# An antibody Fv against a bacterial 8-oxo-dGTP diphosphatase

The target, 8-oxo-dGTP diphosphatase: MKHRAQAIVAVHLILRRDDDVLLGLRVNTGWSDGCWHLPAGHLEAGESPLKALVRESAEELGLTVDPAHAELVHLLHYHEAPPRLNLFFQVRQWSGSPVNAEPNKCADLHWFSLRKLPTPLVGYAGAALARLREGTPYSEWAEAGSAAR

The starting Fv: VH: QVQLVESGGGVVRPGRSLRLSCAASGFTFSDHLMNWVRQAPGKGLEWVAYILNNPTIKYYRDSVKGRFTISRDDSKNTLYLQMNSLRTEDTAVYYCARKGGPSEGDPGFGYAFDVWGLGTTVTVSS VL: DIVMTQSPLSLSVTPGEPASISCRSSQSLLNWEYYNSVDWYLQKPGHSPQLLIYLASRRASGVPDRFSGSGSGTEYTLKISRVEAEDVGVYYCMQQLTNPPTFGQGTKLEIK

Structure prediction before any mutation:
Amino acid sequence: MKHRAQAIVAVHLILRRDDDVLLGLRVNTGWSDGCWHLPAGHLEAGESPLKALVRESAEELGLTVDPAHAELVHLLHYHEAPPRLNLFFQVRQWSGSPVNAEPNKCADLHWFSLRKLPTPLVGYAGAALARLREGTPYSEWAEAGSAAR
Amino acid sequence: QVQLVESGGGVVRPGRSLRLSCAASGFTFSDHLMNWVRQAPGKGLEWVAYILNNPTIKYYRDSVKGRFTISRDDSKNTLYLQMNSLRTEDTAVYYCARKGGPSEGDPGFGYAFDVWGLGTTVTVSS
Amino acid sequence: DIVMTQSPLSLSVTPGEPASISCRSSQSLLNWEYYNSVDWYLQKPGHSPQLLIYLASRRASGVPDRFSGSGSGTEYTLKISRVEAEDVGVYYCMQQLTNPPTFGQGTKLEIK
């Protein structure tokens, strides 16, 4: 029996209004707290990436997203053990107005221009957003200092 | 070169106030979440408060909430802790600590207290 | 609040021998990003704390590879493969999964 590679899969919502993207300020999450990030979540058992995106959009932002309006615009391979495959879906149409539905884990929601992203920003999310502007479909990421491990 | 230096500690009676300062150098202060951590004599470490790089967002341990105010002045690279209505149980060495951030490729990026100050001693006694 | 319980609270080790310190949390520290939100700090006598390990298993810059961290969920371990004289001090685990951040009680490591 061959042993196949396994990865953690996460979906990321790039909610767009003209040149702007919606970001949330992480708090009380145990990772990159104090940084801006995209709304995101992991696949659950038996769940496709589009189902996860729709579910996370509702849970985190109170939005209804039609999967037909979700465009996969970037895949980022995150060098970890186990590795992570981060899928980025751009959405330009949705129902509802974004609300902070997880205030214990998100201190603020705000629209930012893709030309003037906030600091500090989760590093791999910033890299993916830069690739979106370039039209590049794939990239790889390792945290600074990962080679020392 | 990355350095945090606390000042403003001293000996005061219960009910009085002190203001601690933490001077930062060698890094982009405005990119970092900042913390106060204290250590009572002969005891372990106890987190007190933190402030985000958005300085309107602050968190406190329950025992100091309403009495202590954390603040920052990014133009002066300085973190502050205003301590009012001091109690004997507030007696401790107070450290400021930087939470690692994305600037400058720091390996402690967003995860841990990667730089600590030298500490300043607060003694509250009657 | 999440309680962090260290064991042992005191440890005497012959130089060159291994040491192991455990930390148990009152609830899982695995976050939504599948990281274990546990740090380890060393406070040498007369000094402020210094970061050793973050996210349970990642060594901070400049930390010797004789230090390693492991664990998941509620059980975490710091290991020193060969203890040296400079390793004396008090070791603390800390969680940052939820506010307030909380430390273990500390483990004092001494040389026999």
């Amino acid at each position: 029996m061959k042993h196949r590679a396994q990865a953690i899969v996460a979906v990321h919502l790039i909610l767009r209004r003209d040149d702007d993207v919606l970001l949330g300020l992480r708090v009380n999450t145990g990772w990159s707290d104090g940084c801006w990030h995209l709304p995101a979540g992991h696949l659950e058992a038996g769940e496709s990436p589009l189902k996860a995106l729709v579910r996370e959009s509702a849970e985190e932002l109170g939005l209804t997203v039609d999967p037909a309006h979700a465009e996969l615009v970037h895949l980022l391979h995150y060098h970890e053990a186990p590795p992570r495959l981060n899928l980025f879906f751009q959405v330009r149409q949705w129902s509802g107005s974004p609300v902070n539905a997880e205030p214990n884990k998100c201190a603020d929601l705000h629209w930012f221009s893709l030309r003037k992203l906030p600091t500090p920003l989760v590093g791999y999310a910033g890299a993916a957003l830069a690739r979106l502007r370039e039209g590049t479909p794939y990239s790889e990421w390792a945290e600074a200092g990962s080679a020392a491990r | 070169q990355v350095q945090l230096v606390e000042s403003g500690g001293g000996v005061v009676r219960p009910g009085r106030s002190l203001r601690l300062s933490c001077a930062a150098s060698g890094f982009t202060f405005s990119d970092h979440l900042m913390n106060w951590v204290r250590q009572a004599p002969g005891k372990g470490l106890e987190w007190v408060a933190y402030i985000l790089n958005n300085p309107t967002i602050k968190y406190y341990r329950d025992s100091v909430k309403g009495r202590f105010t954390i603040s920052r002045d990014d133009s002066k690279n300085t973190l502050y802790l205003q301590m009012n209505s001091l109690r004997t149980e507030d007696t401790a060495v107070y450290y400021c600590a930087r939470k690692g951030g994305p600037s400058e490729g720091d390996p402690g990026f967003g995860y841990a207290f990667d730089v600590w100050g030298l500490g300043t001693t607060v003694t509250v006694s009657s | 609040d999440i309680v962090m319980t260290q064991s042992p609270l005191s440890l005497s080790v012959t130089p060159g021998e291994p040491a192991s310190i455990s930390c148990r949390s009152s609830q899982s520290l695995l976050n939504w990003e599948y990281y274990n939100s546990v740090d380890w700090y060393l406070q040498k006598p007369g000094h402020s704390p210094q970061l050793l390990i973050y996210l349970a298993s990642r060594r901070a810059s400049g930390v010797p590879d004789r230090f390693s961290g492991s664990g998941s969920g509620t059980e975490y371990t710091l290991k020193i493969s060969r203890v040296e004289a400079e390793d004396v001090g008090v070791y603390y685990c800390m969680q940052q999964l939820t506010n307030p951040p909380t430390f273990g009680q500390g483990t004092k490591l001494e040389i026999k």

The site centred on the target loop from V27 to D33. Light-chain CDR-L1 met target G30 and W31 and reached the charged residues R26, E80 and R84, while heavy-chain CDR-H2 covered a nonpolar patch at target L25, V27 and G34. Numbering is sequential along each chain and follows no antibody scheme. All structures and outcomes are computed predictions, which real binding may not follow.

## 1. Heavy-chain L52T and F109I

As a variant of the starting design, heavy-chain L52T with F109I was predicted to be a far weaker binder. The leucine had rested on target L25, V27 and G34, and the phenylalanine on V122 and E143. No reliable pose emerged for the variant. Lost nonpolar surface was a plausible cause, but neither mutation was isolated.

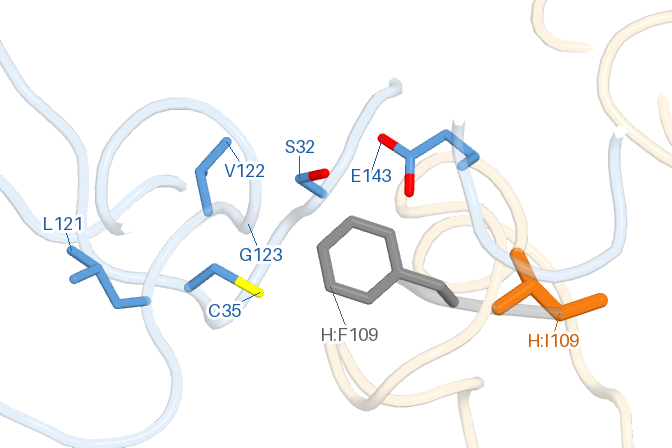
Heavy-chain F109I laid onto the earlier pose near target V122 and E143, with the old side chain gray, the new one orange and target residues blue. Here and below, any dashes link polar atoms that lie close in one sampled model; the description keeps to bonds found in a majority of the models.

## 2. Heavy-chain L52A and light-chain N31S

Heavy-chain L52A with light-chain N31S was compared with the current lead, still the starting design, and its predicted binding was much worse. Alanine removed most of the side chain covering target L25 and V27, and serine may have been too short to keep the asparagine's hydrogen bond to the target G30 backbone. The complex was too uncertain to confirm either explanation.

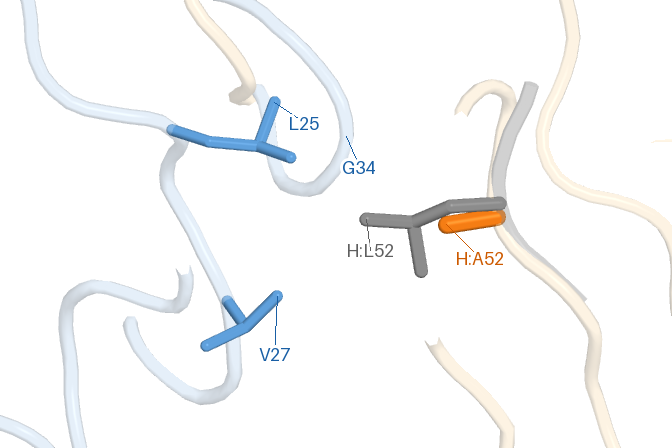
Heavy-chain L52A laid onto the earlier pose, beside target L25, V27 and G34.

## 3. Light-chain Y35R

Prediction placed light-chain Y35R far above the current lead, and it was carried forward. Tyrosine had lain against target W31, E80 and R84 and hydrogen-bonded to E80. Arginine kept the W31 contact and formed a salt bridge with E80. That pairing apparently outweighed both the nearby positive charge of target R84 and losses elsewhere, including hydrogen bonds to target H42 and G30.

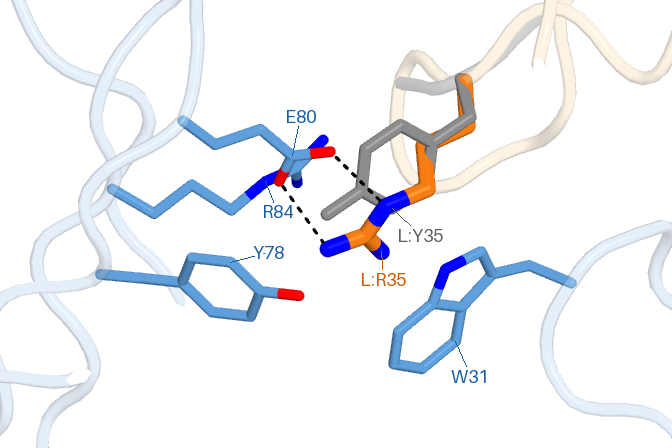
Light-chain Y35R among target W31, Y78, E80 and R84.

## 4. Heavy-chain G110D

Heavy-chain G110D greatly weakened predicted binding. The glycine had no persistent contact in the current lead, whereas aspartate hydrogen-bonded to target W31 and leaned on S32. However, the pose shifted, separating heavy-chain Y111 from target W31 and heavy-chain I57 from target A107. The added side chain may have fitted only by disturbing its surroundings.

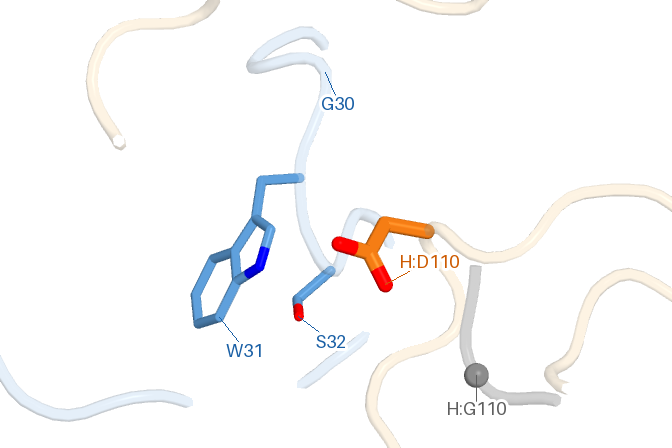
Heavy-chain G110D near target G30, W31 and S32, with the old binder laid onto the new pose.

## 5. Heavy-chain G108D

Heavy-chain G108D was predicted to be about as effective a binder as the current lead and was not kept. Glycine had only grazed target E143, and aspartate found no lasting partner, suggesting that this position contributed little directly.

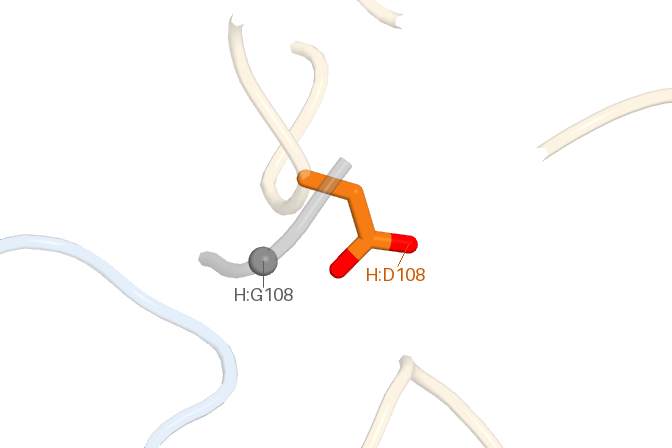
Heavy-chain G108D, with no target residue close enough to be drawn.

## 6. Heavy-chain K99D and light-chain N99T

Heavy-chain K99D with light-chain N99T was assessed against the current lead, and its computed binding was far worse. The lysine had brushed target D33, so reversing its charge may have introduced repulsion. The asparagine had hydrogen-bonded to target N28 through its backbone, which threonine could in principle also do. Without a dependable pose, the cause stayed unresolved.

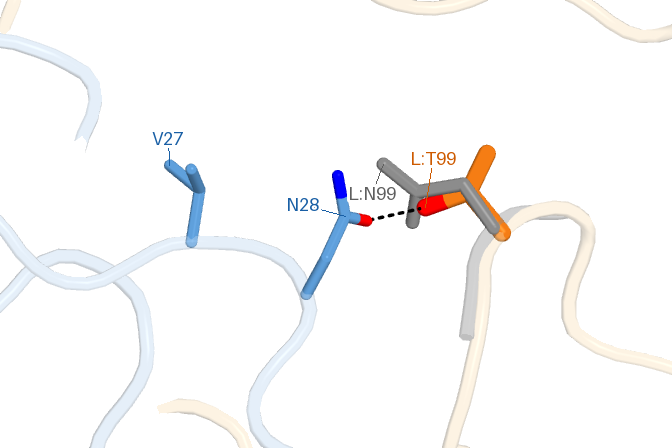
Light-chain N99T beside target V27 and N28.

## 7. Light-chain R35K and R58Y

Modelling placed light-chain R35K with R58Y far below the current lead. Both arginines had formed salt bridges with target E80. Lysine kept its bridge but left target W31, while tyrosine scarcely reached E80. The pose moved, and light-chain E33 lost its bridge to target R26. A positive charge at light-chain 35 thus seemed insufficient by itself to preserve this network.

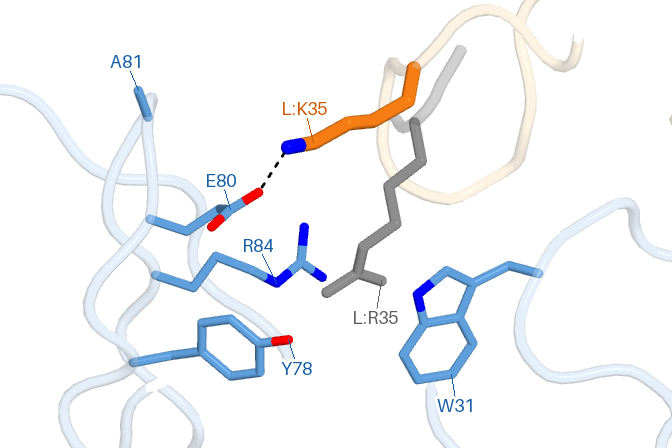
Light-chain R35K near target W31, E80 and R84.

## 8. Heavy-chain N53Q and light-chain E33T

Heavy-chain N53Q with light-chain E33T sharply weakened modelled binding. Glutamine exchanged the asparagine's hydrogen bond to the target T119 backbone for one to G34. Threonine kept the backbone hydrogen bond to target R84 but gave up the glutamate's salt bridge with R26 and its packing against H42. The missing charge pair was a likely contributor, though not tested alone.

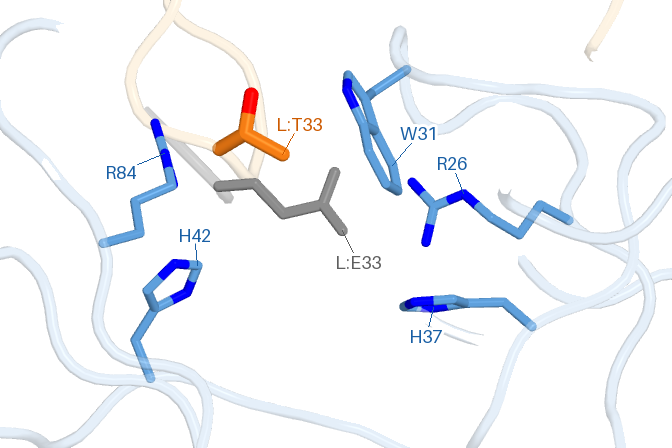
Light-chain E33T among target R26, W31, H42 and R84.

## 9. Heavy-chain Y111V and light-chain R35H

The variant with heavy-chain Y111V and light-chain R35H was expected to be a weaker binder than the current lead. Valine only skimmed target W31 and S32, which the tyrosine had covered. Histidine stayed against W31 but, being shorter than arginine and mostly neutral, made no salt bridge with target E80. Either loss could have mattered.

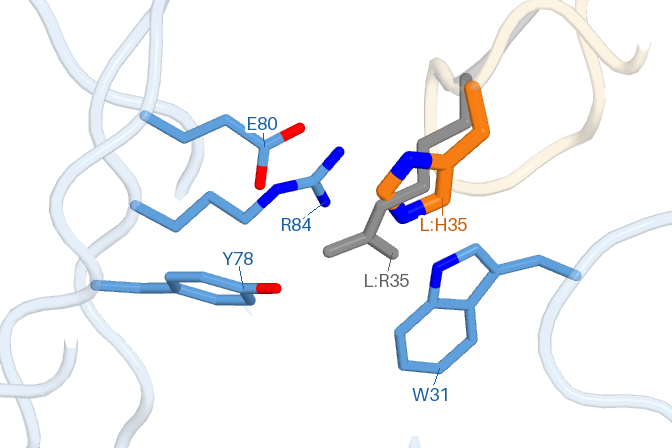
Light-chain R35H with target W31, Y78, E80 and R84.

## 10. Light-chain L97I

Light-chain L97I was set against the current lead, and its predicted binding was worse. Both isomers made only glancing contact with target N28, T29 and G30, and light-chain W32 gained a contact with target K105. The contacts did not explain the decline.

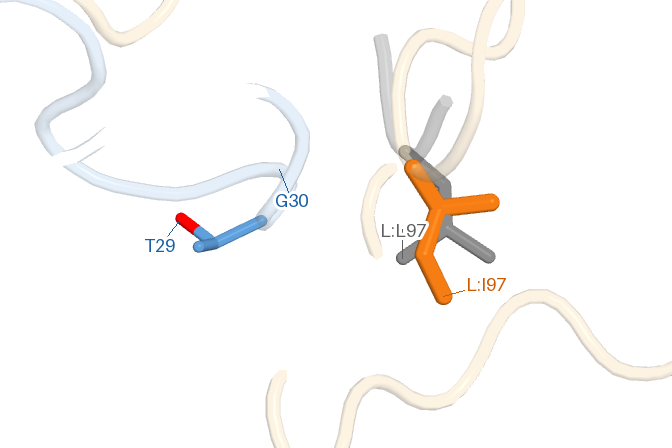
Light-chain L97I beside target T29 and G30.

## 11. Heavy-chain N53P and Y111R

Prediction put heavy-chain N53P with Y111R roughly level with the current lead, which was retained. Proline replaced the hydrogen bond to the target T119 backbone with packing against G34 and P120. Arginine kept the tyrosine's contact with target W31, lost that with S32 and formed a salt bridge with E143. The mutations may each have been neutral or may have offset one another.

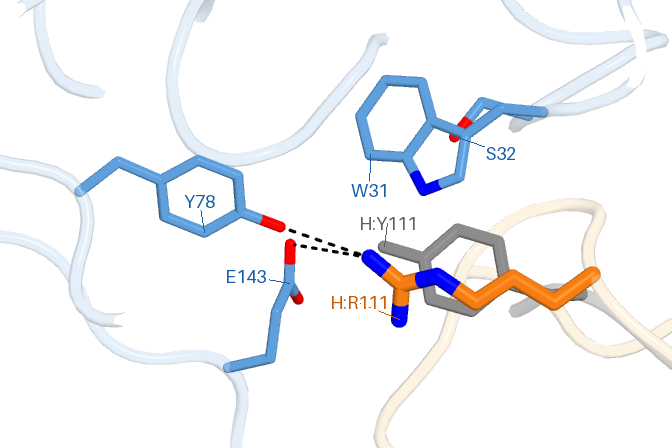
Heavy-chain Y111R near target W31, S32 and E143.

## 12. Light-chain Q96R

Light-chain Q96R left predicted binding essentially unchanged and was not adopted. Glutamine had lightly touched target G30 and D33, while arginine hydrogen-bonded to the G30 backbone. The cost of ordering and desolvating a long, charged side chain may have cancelled that gain.

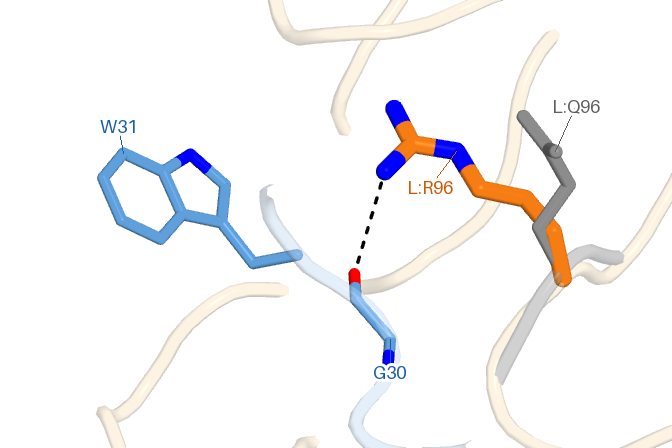
Light-chain Q96R beside target G30 and W31.

## 13. Heavy-chain N53P and light-chain P101Y

Heavy-chain N53P with light-chain P101Y was predicted to be a stronger binder, and both mutations joined light-chain Y35R in the current lead. The new proline traded the hydrogen bond to target T119 for nonpolar contact with P120. Tyrosine just reached target D33 from a previously unengaged position, and light-chain R35 settled against target R84. Since neither mutation was tried alone, the gain belonged to the pair.

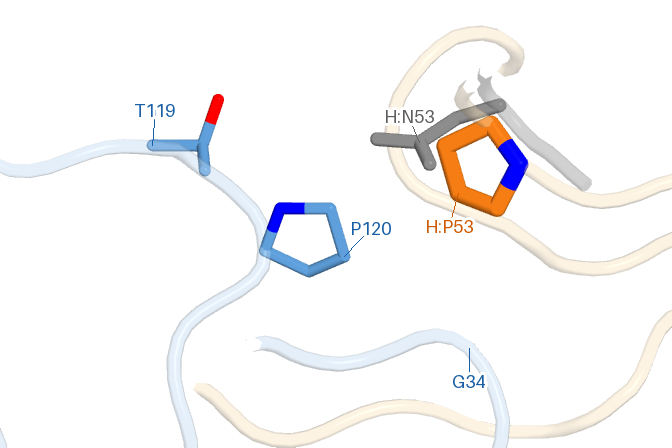
Heavy-chain N53P near target G34, T119 and P120.

## 14. Heavy-chain Y111R and light-chain R35Y

Heavy-chain Y111R with light-chain R35Y was compared with the current lead, and its modelled binding was far worse. Heavy-chain Y111 had lain against target W31 and S32 and hydrogen-bonded to E143, but arginine held no stable contact. The restored light-chain tyrosine hydrogen-bonded to target E80 and R84 in place of the E80 salt bridge. Trial 3 pointed to this reversion as a cause, although Y111R, tolerated in trial 11, could also have contributed here.

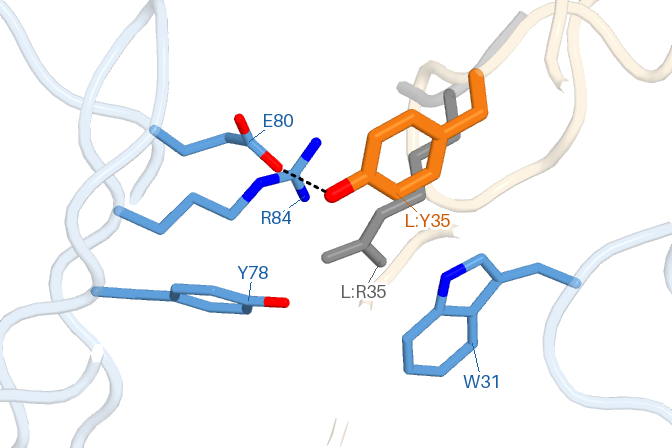
Light-chain R35Y among target W31, Y78, E80 and R84.

## 15. Heavy-chain L52Y

Heavy-chain L52Y greatly weakened computed binding. Tyrosine kept the leucine's contacts with target L25, V27 and G34 and added a hydrogen bond to the R26 backbone. Elsewhere, heavy-chain I57 left target A107, and a hydrogen bond to target N28 passed from light-chain T98 to N99. The ring was perhaps too bulky for this patch.

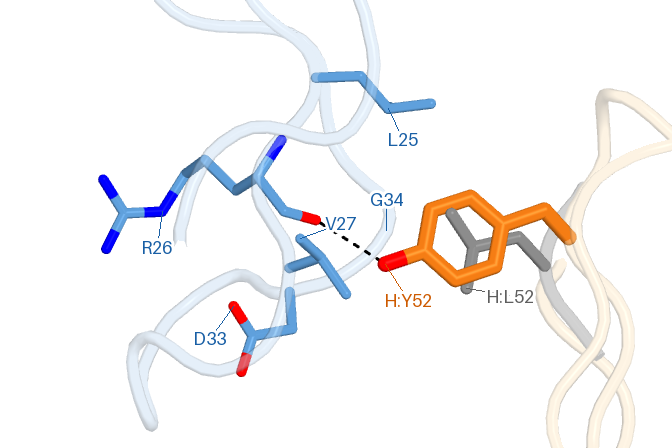
Heavy-chain L52Y beside target L25, R26, V27 and G34.

## 16. Heavy-chain N54S and light-chain Y34F

Modelling placed heavy-chain N54S with light-chain Y34F about level with the current lead, and neither was kept. Serine, like asparagine, made only marginal contact near target L25. Phenylalanine lay against target I8 and H42 as tyrosine had, suggesting that the hydroxyl was dispensable.

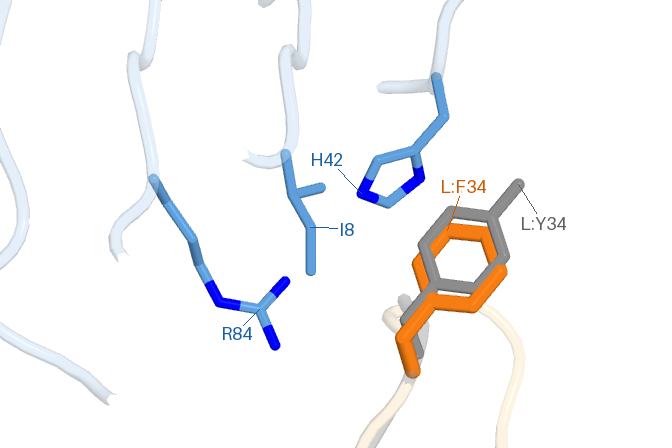
Light-chain Y34F near target I8, H42 and R84.

## 17. Heavy-chain I57S

Heavy-chain I57S was expected to bind about as well as the current lead and was not carried forward. Serine largely gave up the isoleucine's contact with target A107, and heavy-chain L52 left target G34. Heavy-chain L33, Y50 and P53 gained contacts with target D33, V27 and G34, respectively, which may have compensated.

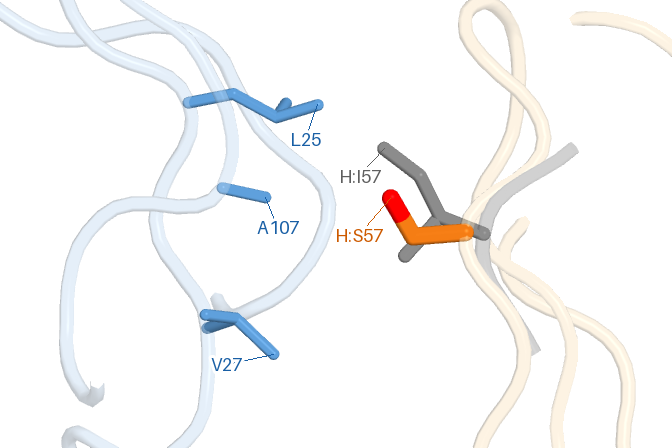
Heavy-chain I57S near target L25, V27 and A107.

## The final design and the target's preferences

The best design carried light-chain Y35R and P101Y with heavy-chain N53P. It was predicted to bind far better than the starting Fv, through a confidently modelled interface.

Its sequence: VH: QVQLVESGGGVVRPGRSLRLSCAASGFTFSDHLMNWVRQAPGKGLEWVAYILPNPTIKYYRDSVKGRFTISRDDSKNTLYLQMNSLRTEDTAVYYCARKGGPSEGDPGFGYAFDVWGLGTTVTVSS VL: DIVMTQSPLSLSVTPGEPASISCRSSQSLLNWEYRNSVDWYLQKPGHSPQLLIYLASRRASGVPDRFSGSGSGTEYTLKISRVEAEDVGVYYCMQQLTNPYTFGQGTKLEIK

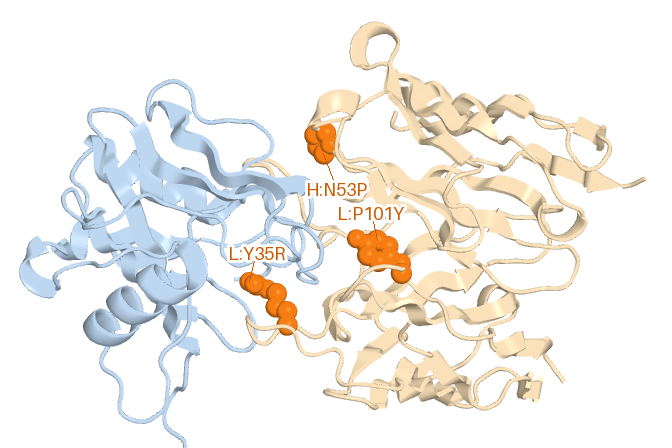
The final complex, with the target pale blue, the binder pale orange and side chains that differ from the start as orange spheres.

The predictions favored complementary charges around target W31: arginines at light-chain 35 and 58 facing target E80, and glutamate at light-chain 33 facing target R26. Of these, only position 35 was tested alone. They also favored a medium-sized nonpolar residue, leucine, at heavy-chain 52, and proline at heavy-chain 53 together with tyrosine at light-chain 101. Tyrosine at heavy-chain 111 covered target W31 and S32, while either tyrosine or phenylalanine served at light-chain 34. Heavy-chain 54, 57 and 108 and light-chain 96 tolerated the substitutions tried.

The predictions disfavored variants that broke those salt bridges, shrank or enlarged heavy-chain L52, placed aspartate at heavy-chain 99 or 110, or put isoleucine at light-chain 97, although several of these changes appeared only in pairs. An added hydrogen bond was no assurance of better predicted binding, particularly when established packing was lost with it.